Designing an antibody Fv against a Streptomyces response regulator

Target, a Streptomyces response regulator transcription factor (possibly one domain of it): MTTLPPARYGTPLTGRELQILVRIAQGRTYAQIAADLGLSTASVCTHVRRLLAKLGARDRAHAVGIGMRTGLIGSHAVIRPGRRWLA

Starting Fv: VH: QVQLVQSGAEVKKPGASVKVSCKASGYTFTGDDINWVRQAPGQGLEWMGWIDPEDGTTNYAQKVQGRVTMTADTSTSTAYMDLRSLRSDDTAVYYCARNLLYISISKRDLEDVWGQGTTVTVSS VL: DIVMTQTPLSLSVTPGQPASISCKSSQSLYLISGIYLLYWYLQKPGQPPQLLIYEATKRASGVPDRFSGSGSGTDFTLKISRVEAEDVGIYYCMQKLRSPYTFGQGTKVEIK

Here is the predicted structure of the unmutated complex.
């Protein structure tokens, strides 16, 4: 069984990790995220662990806060429907 | 430029298998999923599944579950779709596609790129 | 699964006239903050699909402004203000909110 190398702080999120972060921000549970994205719950857990490490986040709420402050999930795009998310 | 180039057309008999390749260039291959979509003659588009090239995670449509294996080779930036136990209703054009499913501020991150398609014909 | 239903399935349009295509989803496509994961594609004859509209209303790079998307919730519309010969093909809506990702049946647009 092969595991991914440990995620490093400052490494960019993958597209999958960003999709997970957005759904965390909308308040989805890991089970709901797994169903949404076609992953197992264990896989979601692994991706969350990796995105937390990449962001330097203590937990999911902190990761959402970082994502909004740095523009990854963009409060500006959130406020203006139809506009692109801005960093 | 972001580009996906697929392998050539295949003619197969029922019960055989086919492996279609999709070579990516112009972006970080491990950053986005590769989706596979097929289109039977005169029919609409049908999503088959995706692979995450970073860790090999896959999600398959129920209709092809058990018969499909999607893989990725990060050293060659190439995704593969292997469909086994072929039936006549597997006759289709098979596309690979790079999709971003949510918001990005970059045109490159938003670019929806499809391969040229691979025709697979399954006939007796 | 989220079912995507397009109407009409076929349109025959005089060049220069508008066209409108409806797409209805069996579930809301709302993601977050007014964003709907509804996408419009055009498949020209002999070509792979190409993205026209992302997130219900946003034009993809290089797409002319005669194409516009609107809608929310479960009801979405693609409009072409003035159909040109190059717009011929099959238009698909697609939801990208939940796996399995699903397409509408397609709307074939032809020139009279």
């Amino acid at each position: 069984m092969t595991t991914l190398p440990p995620a490093r702080y400052g490494t960019p999120l993958t597209g999958r990790e960003l999709q997970i972060l957005v759904r965390i921000a909308q308040g989805r549970t890991y089970a709901q995220i797994a169903a949404d994205l076609g992953l197992s719950t264990a896989s979601v857990c692994t991706h969350v662990r990796r995105l937390l490490a990449k962001l330097g986040a203590r937990d999911r709420a902190h990761a959402v806060g970082i994502g909004m402050r740095t523009g990854l999930i963009g409060s500006h795009a959130v406020i203006r429907p139809g506009r692109r998310w801005l960093a | 430029q972001v580009q996906l180039v697929q392998s050539g057309a295949e003619v197969k008999k029922p019960g055989a298998s086919v492996k279609v390749s999709c070579k990516a260039s112009g972006y970080t291959f491990t950053g986005d999923d590769i989706n596979w979509v097929r289109q039977a003659p005169g029919q609409g588009l049908e999503w088959m599944g995706w692979i995450d090239p970073e860790d090999g995670t896959t999600n398959y449509a129920q209709k092809v579950q058990g018969r499909v294996t999607m893989t990725a080779d990060t050293s060659t930036s190439t995704a593969y779709m292997d469909l086994r136990s072929l039936r006549s209703d597997d006759t289709a054009v098979y596309y690979c596609a790079r999709n971003l499913l949510y918001i990005s501020i970059s045109k490159r991150d938003l670019e929806d790129v499809w391969g040229q398609g691979t025709t697979v014909t399954v006939s007796s | 699964d989220i079912v995507m239903t397009q109407t009409p399935l076929s349109l025959s349009v005089t060049p220069g006239q508008p066209a409108s295509i409806s797409c209805k989803s069996s579930q809301s496509l709302y993601l977050i903050s007014g964003i709907y994961l509804l996408y419009w594609y055009l498949q020209k004859p002999g070509q792979p699909p190409q993205l026209l509209i992302y997130e219900a209303t946003k034009r993809a790079s290089g797409v002319p402004d005669r194409f516009s998307g609107s809608g929310s919730g479960t009801d979405f519309t693609l409009k072409i203000s003035r159909v040109e010969a190059e717009d011929v093909g099959i238009y698909y809506c697609m939801q990208k909110l939940r796996s399995p990702y699903t397409f509408g049946q397609g709307t074939k647009v032809e020139i009279k």

Binder residues are marked HC (heavy chain) or LC (light chain) and numbered sequentially along each chain; unmarked residues are the target's. All structures and outcomes are computed, with no confirmation by experiment.

The site spans helices and adjoining loops. Initially, HC Asp33, HC Glu54 and LC Arg98 form salt bridges with Arg16, Arg50 and Asp36, respectively. HC Trp50 rests on Arg16 and Leu39, HC Tyr102 on Leu18, and LC Leu31 and LC Ile32 on Val22. Each round mutates the template, the best design so far.

Round 1. Problem: With HC Asp52Tyr and HC Glu54Trp, does the binder hold the target any differently? Solution: Yes, its predicted hold weakens, and the template stays. In CDR-H2, HC Asp52 grazes Arg16 and His47, while HC Glu54 pairs with Arg50. The variant has no reliable pose, but bulky neutral rings plausibly suit this basic patch less than acids do.

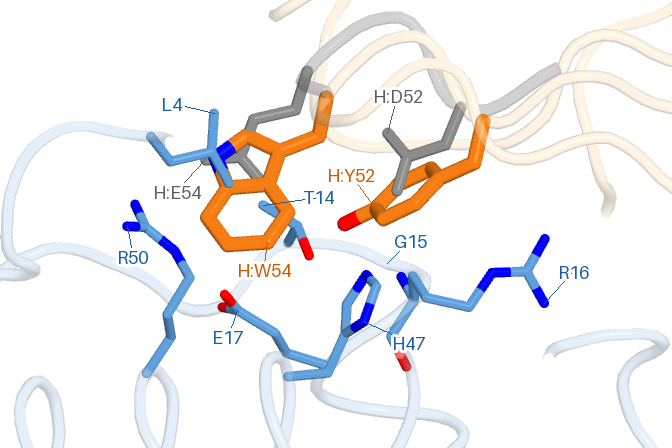
HC Asp52Tyr and HC Glu54Trp laid onto the earlier pose near Arg16, His47 and Arg50, with old side chains gray, new ones orange and target residues blue. The close-ups each come from a single predicted structure, whose polar contacts are dashed; a bond that most other predictions lack is treated as absent in the text.

Round 2. Problem: Good or bad for binding: HC Tyr102Ala with LC Leu97Asp? Solution: Bad, by prediction, so both are dropped. HC Tyr102 in CDR-H3 covers Leu18, which alanine would struggle to do. LC Leu97 in CDR-L3 hydrogen-bonds to Arg23 through its backbone. The new pose is uncertain, and either mutation could be responsible.

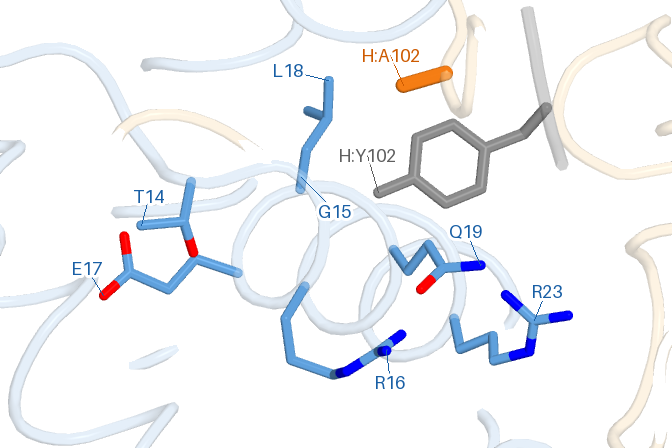
HC Tyr102Ala with Leu18 and Gln19.

Round 3. Problem: Would a variant with HC Asp55Gly, HC Ser104Lys and LC Leu31Trp bind less well than the template? Solution: Yes, it is expected to, and is set aside. HC Asp55 lies against Leu4, HC Ser104 has no lasting contact, and LC Leu31 in CDR-L1 touches Val22 and bonds to Gln26 through its backbone. Tryptophan may crowd that spot, though no dependable pose emerges to show it.

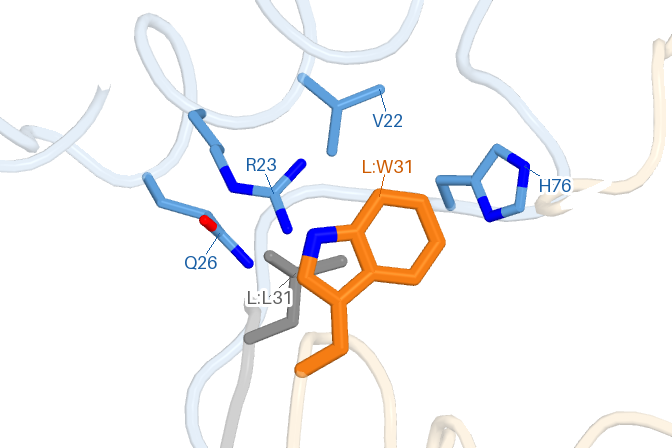
LC Leu31Trp with Val22, Arg23 and Gln26.

Round 4. Problem: HC Thr57Asn, HC Ile103Ala and LC Arg98Lys: keep or toss? Solution: Keep; predicted binding improves, making this the template. The pose shifts, and HC Asn57 hydrogen-bonds to Ser43, which threonine only brushed. HC Ala103 gives up a faint touch on Leu18. LC Lys98 still leans on Asp36, near the like-charged Arg28, but lacks the salt bridge. The new hydrogen bond may help, though no mutation is tested alone.

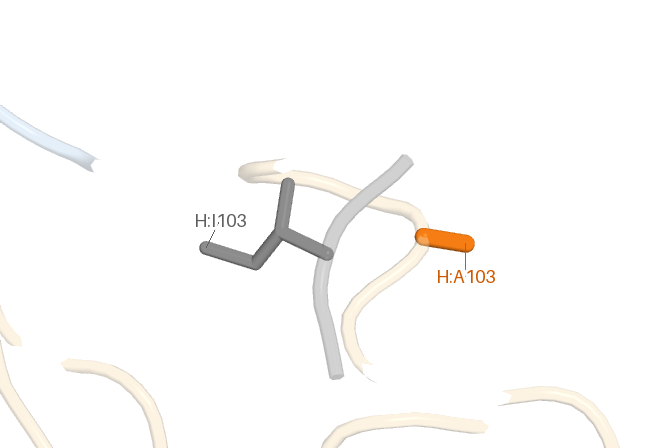
HC Ile103Ala, with the old binder laid onto the new pose and no target residue close enough to draw.

Round 5. Problem: How would HC Asp33Ala and HC Asn59Arg change engagement with the target? Solution: They weaken predicted engagement greatly and are discarded. Alanine cannot keep the CDR-H1 salt bridge to Arg16, and arginine brings a long, charged chain where HC Asn59 sits against Gly38. Without a trustworthy pose, both explanations remain inferences.

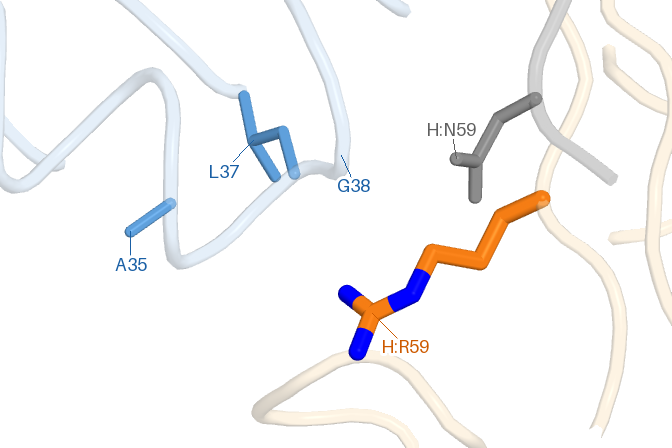
HC Asn59Arg with Leu37 and Gly38.

Round 6. Problem: Is the interaction likely to be reinforced by HC Glu54Lys, HC Ile105Asn and LC Leu31Tyr? Solution: No, it is predicted to be severely undermined, and the template stands. The variant cannot be placed with confidence. Lysine reverses the charge facing Arg50, although it might ease repulsion from Glu17. Asparagine replaces a nonpolar contact with Ile73, and tyrosine again puts a ring where leucine fits against Val22 and Arg23.

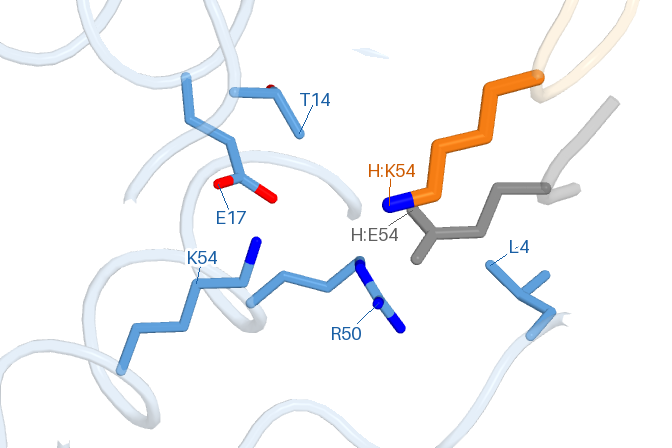
HC Glu54Lys with Leu4, Glu17 and Arg50.

Round 7. Problem: If we swap in HC Arg108Glu and LC Leu97Asp, does the hold change? Solution: Yes, the modelled hold is far weaker, so neither is kept. HC Arg108 donates a hydrogen bond to the Leu13 backbone, which glutamate cannot do. Aspartate near Arg23 might seem attractive, but the template's bond there uses the LC Leu97 backbone. No convincing pose is available to separate the effects.

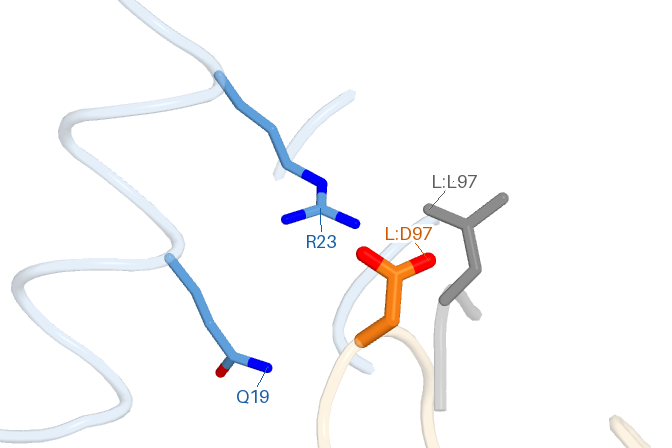
LC Leu97Asp with Gln19 and Arg23.

Round 8. Problem: Good or bad for binding: HC Thr58Ser with LC Ser99Val? Solution: Very good in the prediction, and this becomes the template. LC Val99 keeps serine's backbone bond with Asp36 and offers Leu37 a more hydrophobic partner. HC Ser58 loses a marginal contact with Gly38. As the pose shifts, HC Trp50 and HC Asn59 hydrogen-bond to the backbones of Leu37 and Gly38, respectively. The pair may seat this stretch better.

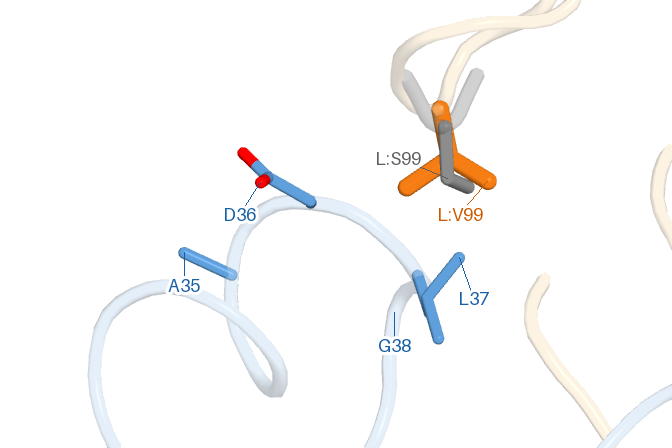
LC Ser99Val with Asp36, Leu37 and Gly38.

Round 9. Problem: Would HC Ser106Val with LC Val99Lys bind less well than the template? Solution: Yes, far less well by prediction, so both go. HC Val106 packs against Leu18, whereas serine skimmed Thr70 and Leu72. LC Lys99 keeps valine's contacts, bonds to the Leu37 backbone and reaches Gly38. The pose moves, and HC Asp52 gains a salt bridge to Arg16, but HC Trp50 loses its bond to Leu37. That loss may matter, yet the contacts hardly explain so large a drop.

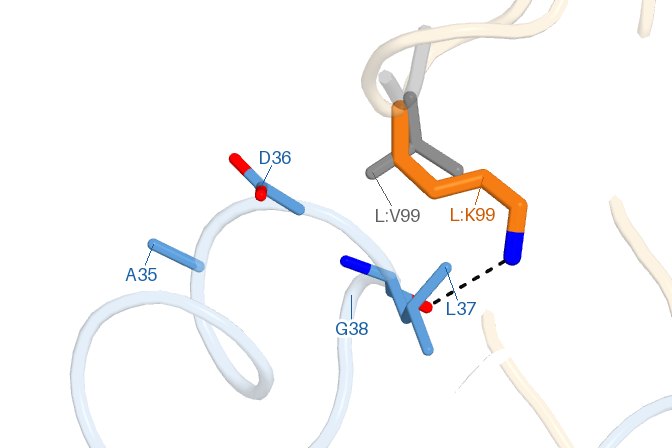
LC Val99Lys with Asp36, Leu37 and Gly38.

Round 10. Problem: HC Lys107Asn and HC Arg108Tyr: keep or toss? Solution: Keep; computed binding improves, giving a new template. In CDR-H3, the lysine barely reached Leu13 through Gly15, and the arginine no longer had a steady partner. Both replacements only graze Arg80, with HC Asn107 also near Leu18. Elsewhere, HC Asp52 pairs with Arg16, while LC Tyr54 and LC Lys58 bond to the backbones of Val78 and His76. Shedding positive charge may help the arginine-rich tail settle.

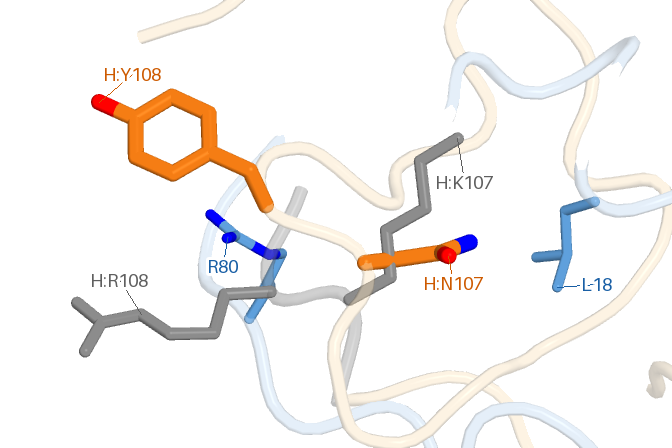
HC Lys107Asn and HC Arg108Tyr with Leu18 and Arg80, the old binder laid onto the new pose.

Round 11. Problem: How would HC Gly31His, HC Glu54Asp and HC Asp109Glu change engagement? Solution: Predicted engagement is about the same, and the template is retained. HC His31 preserves glycine's backbone bond with Gly15. The shorter HC Asp54 eases away from Leu4 and Glu17, HC Glu109 still just brushes Arg80, and HC Asp55 gains a bond to His47. Conserving the acids and the backbone contact may explain the tolerance.

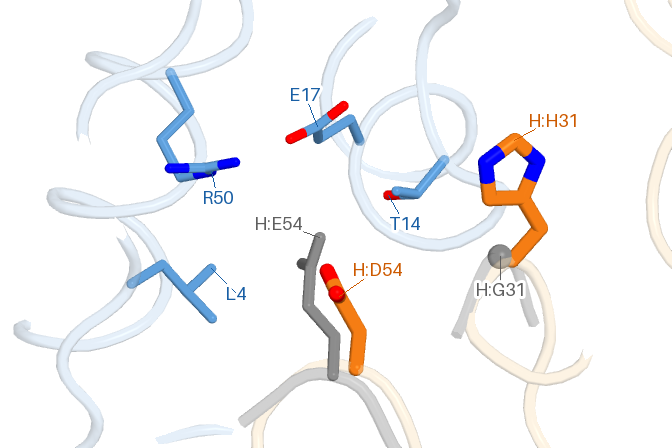
HC Gly31His and HC Glu54Asp with Leu4, Thr14, Glu17 and Arg50.

Round 12. Problem: Are LC Ile35Gln and LC Leu97Asp likely to reinforce the interaction? Solution: No, the prediction is much worse, and both are rejected. Glutamine gives up isoleucine's packing on Ser75 and scarcely reaches Ile73 and Gly74. LC Asp97 keeps the backbone bond to Arg23 without adding a salt bridge. In the shifted pose, LC Tyr30 gains contacts, but HC Asp52 loses its bridge to Arg16, and HC Tyr102 lets go of Val22 and Gly74.

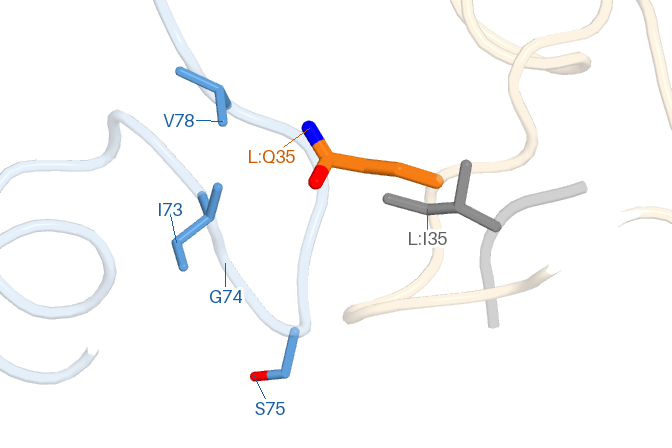
LC Ile35Gln with Ile73, Gly74 and Ser75.

Round 13. Problem: With LC Tyr54Asn and LC Glu55Thr, does the binder hold on differently? Solution: Yes, its expected hold loosens, so the template remains. The framework residue LC Tyr54 both packs against Val78 and bonds to its backbone, while LC Glu55 grazes His76. Neither smaller replacement keeps steady contact. The pose shifts, breaking CDR-H3 bonds to Leu72 and Gly74 and the HC Asp52 salt bridge. The tyrosine probably helps anchor the tail.

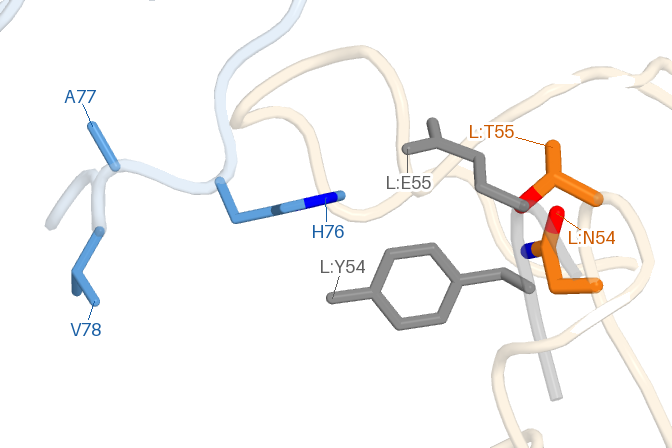
LC Tyr54Asn and LC Glu55Thr with His76, Ala77 and Val78.

Round 14. Problem: Good or bad for binding: HC Asp52Leu with HC Ala103His? Solution: Bad, as modelled, and neither is carried forward. Leucine touches Arg16 but cannot replace the salt bridge. HC His103, like alanine, barely meets the tail, and LC Lys58 loses its bond to His76. Together with round 1, this suggests a preference for an acid at HC position 52.

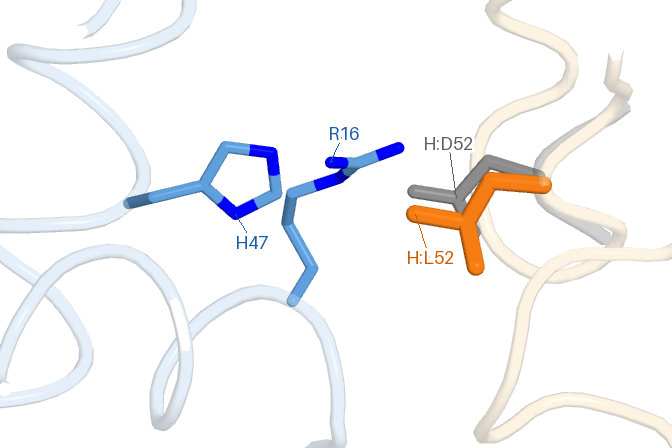
HC Asp52Leu with Arg16 and His47.

Round 15. Problem: Would HC Asp32Glu with LC Val99Ile bind less well than the template? Solution: Yes, predicted binding falls, and both are dropped. Either acid barely contacts Gly15. Isoleucine keeps valine's contacts and extends to Gly38, but HC Trp50, LC Tyr54 and LC Lys58 lose their bonds to the target backbone. As in round 9, a larger residue here may disturb the fit around Leu37.

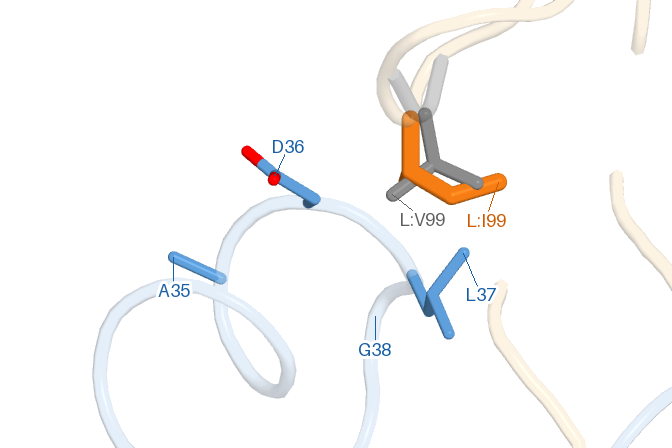
LC Val99Ile with Asp36, Leu37 and Gly38.

The best design comes from round 10 and has a confidently modelled interface, with predicted binding far better than at the start. It carries HC Thr57Asn, HC Thr58Ser, HC Ile103Ala, HC Lys107Asn, HC Arg108Tyr, LC Arg98Lys and LC Ser99Val.

Final sequence: VH: QVQLVQSGAEVKKPGASVKVSCKASGYTFTGDDINWVRQAPGQGLEWMGWIDPEDGNSNYAQKVQGRVTMTADTSTSTAYMDLRSLRSDDTAVYYCARNLLYASISNYDLEDVWGQGTTVTVSS VL: DIVMTQTPLSLSVTPGQPASISCKSSQSLYLISGIYLLYWYLQKPGQPPQLLIYEATKRASGVPDRFSGSGSGTDFTLKISRVEAEDVGIYYCMQKLKVPYTFGQGTKVEIK

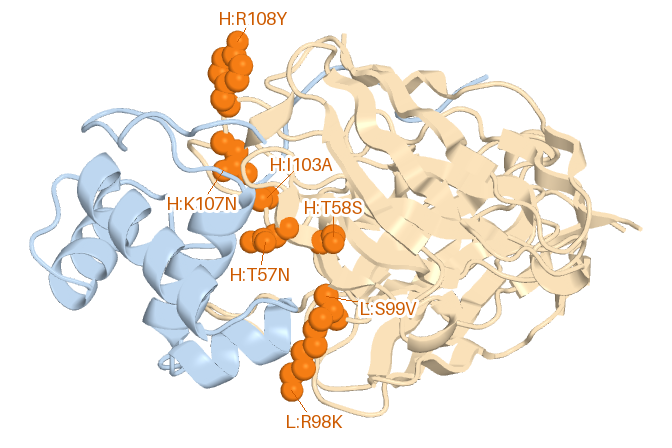
The final complex, target pale blue and binder pale orange, with side chains that differ from the start as orange spheres.

What does this target want? Since mutations come in groups, individual preferences are inferred. The predictions favor acids at HC 33 and 52 for Arg16, and either acid at HC 54. They favor nonpolar cover for Leu18 and Val22 from HC Tyr102, LC Leu31 and LC Ile32. Along Asp36 to Gly38, they favor a compact valine at LC 99, with HC Trp50 and HC Asn59 bonding to the target backbone. The tail is held by LC Ile35, LC Tyr54, LC Lys58 and a CDR-H3 with neutral residues at 107 and 108, while largely nonpolar LC framework residues surround Trp85.

The predictions argue against removing those acids, placing aromatic rings at LC 31 or aspartate at LC 97, shrinking HC Tyr102 or LC Tyr54, and going larger than valine at LC 99.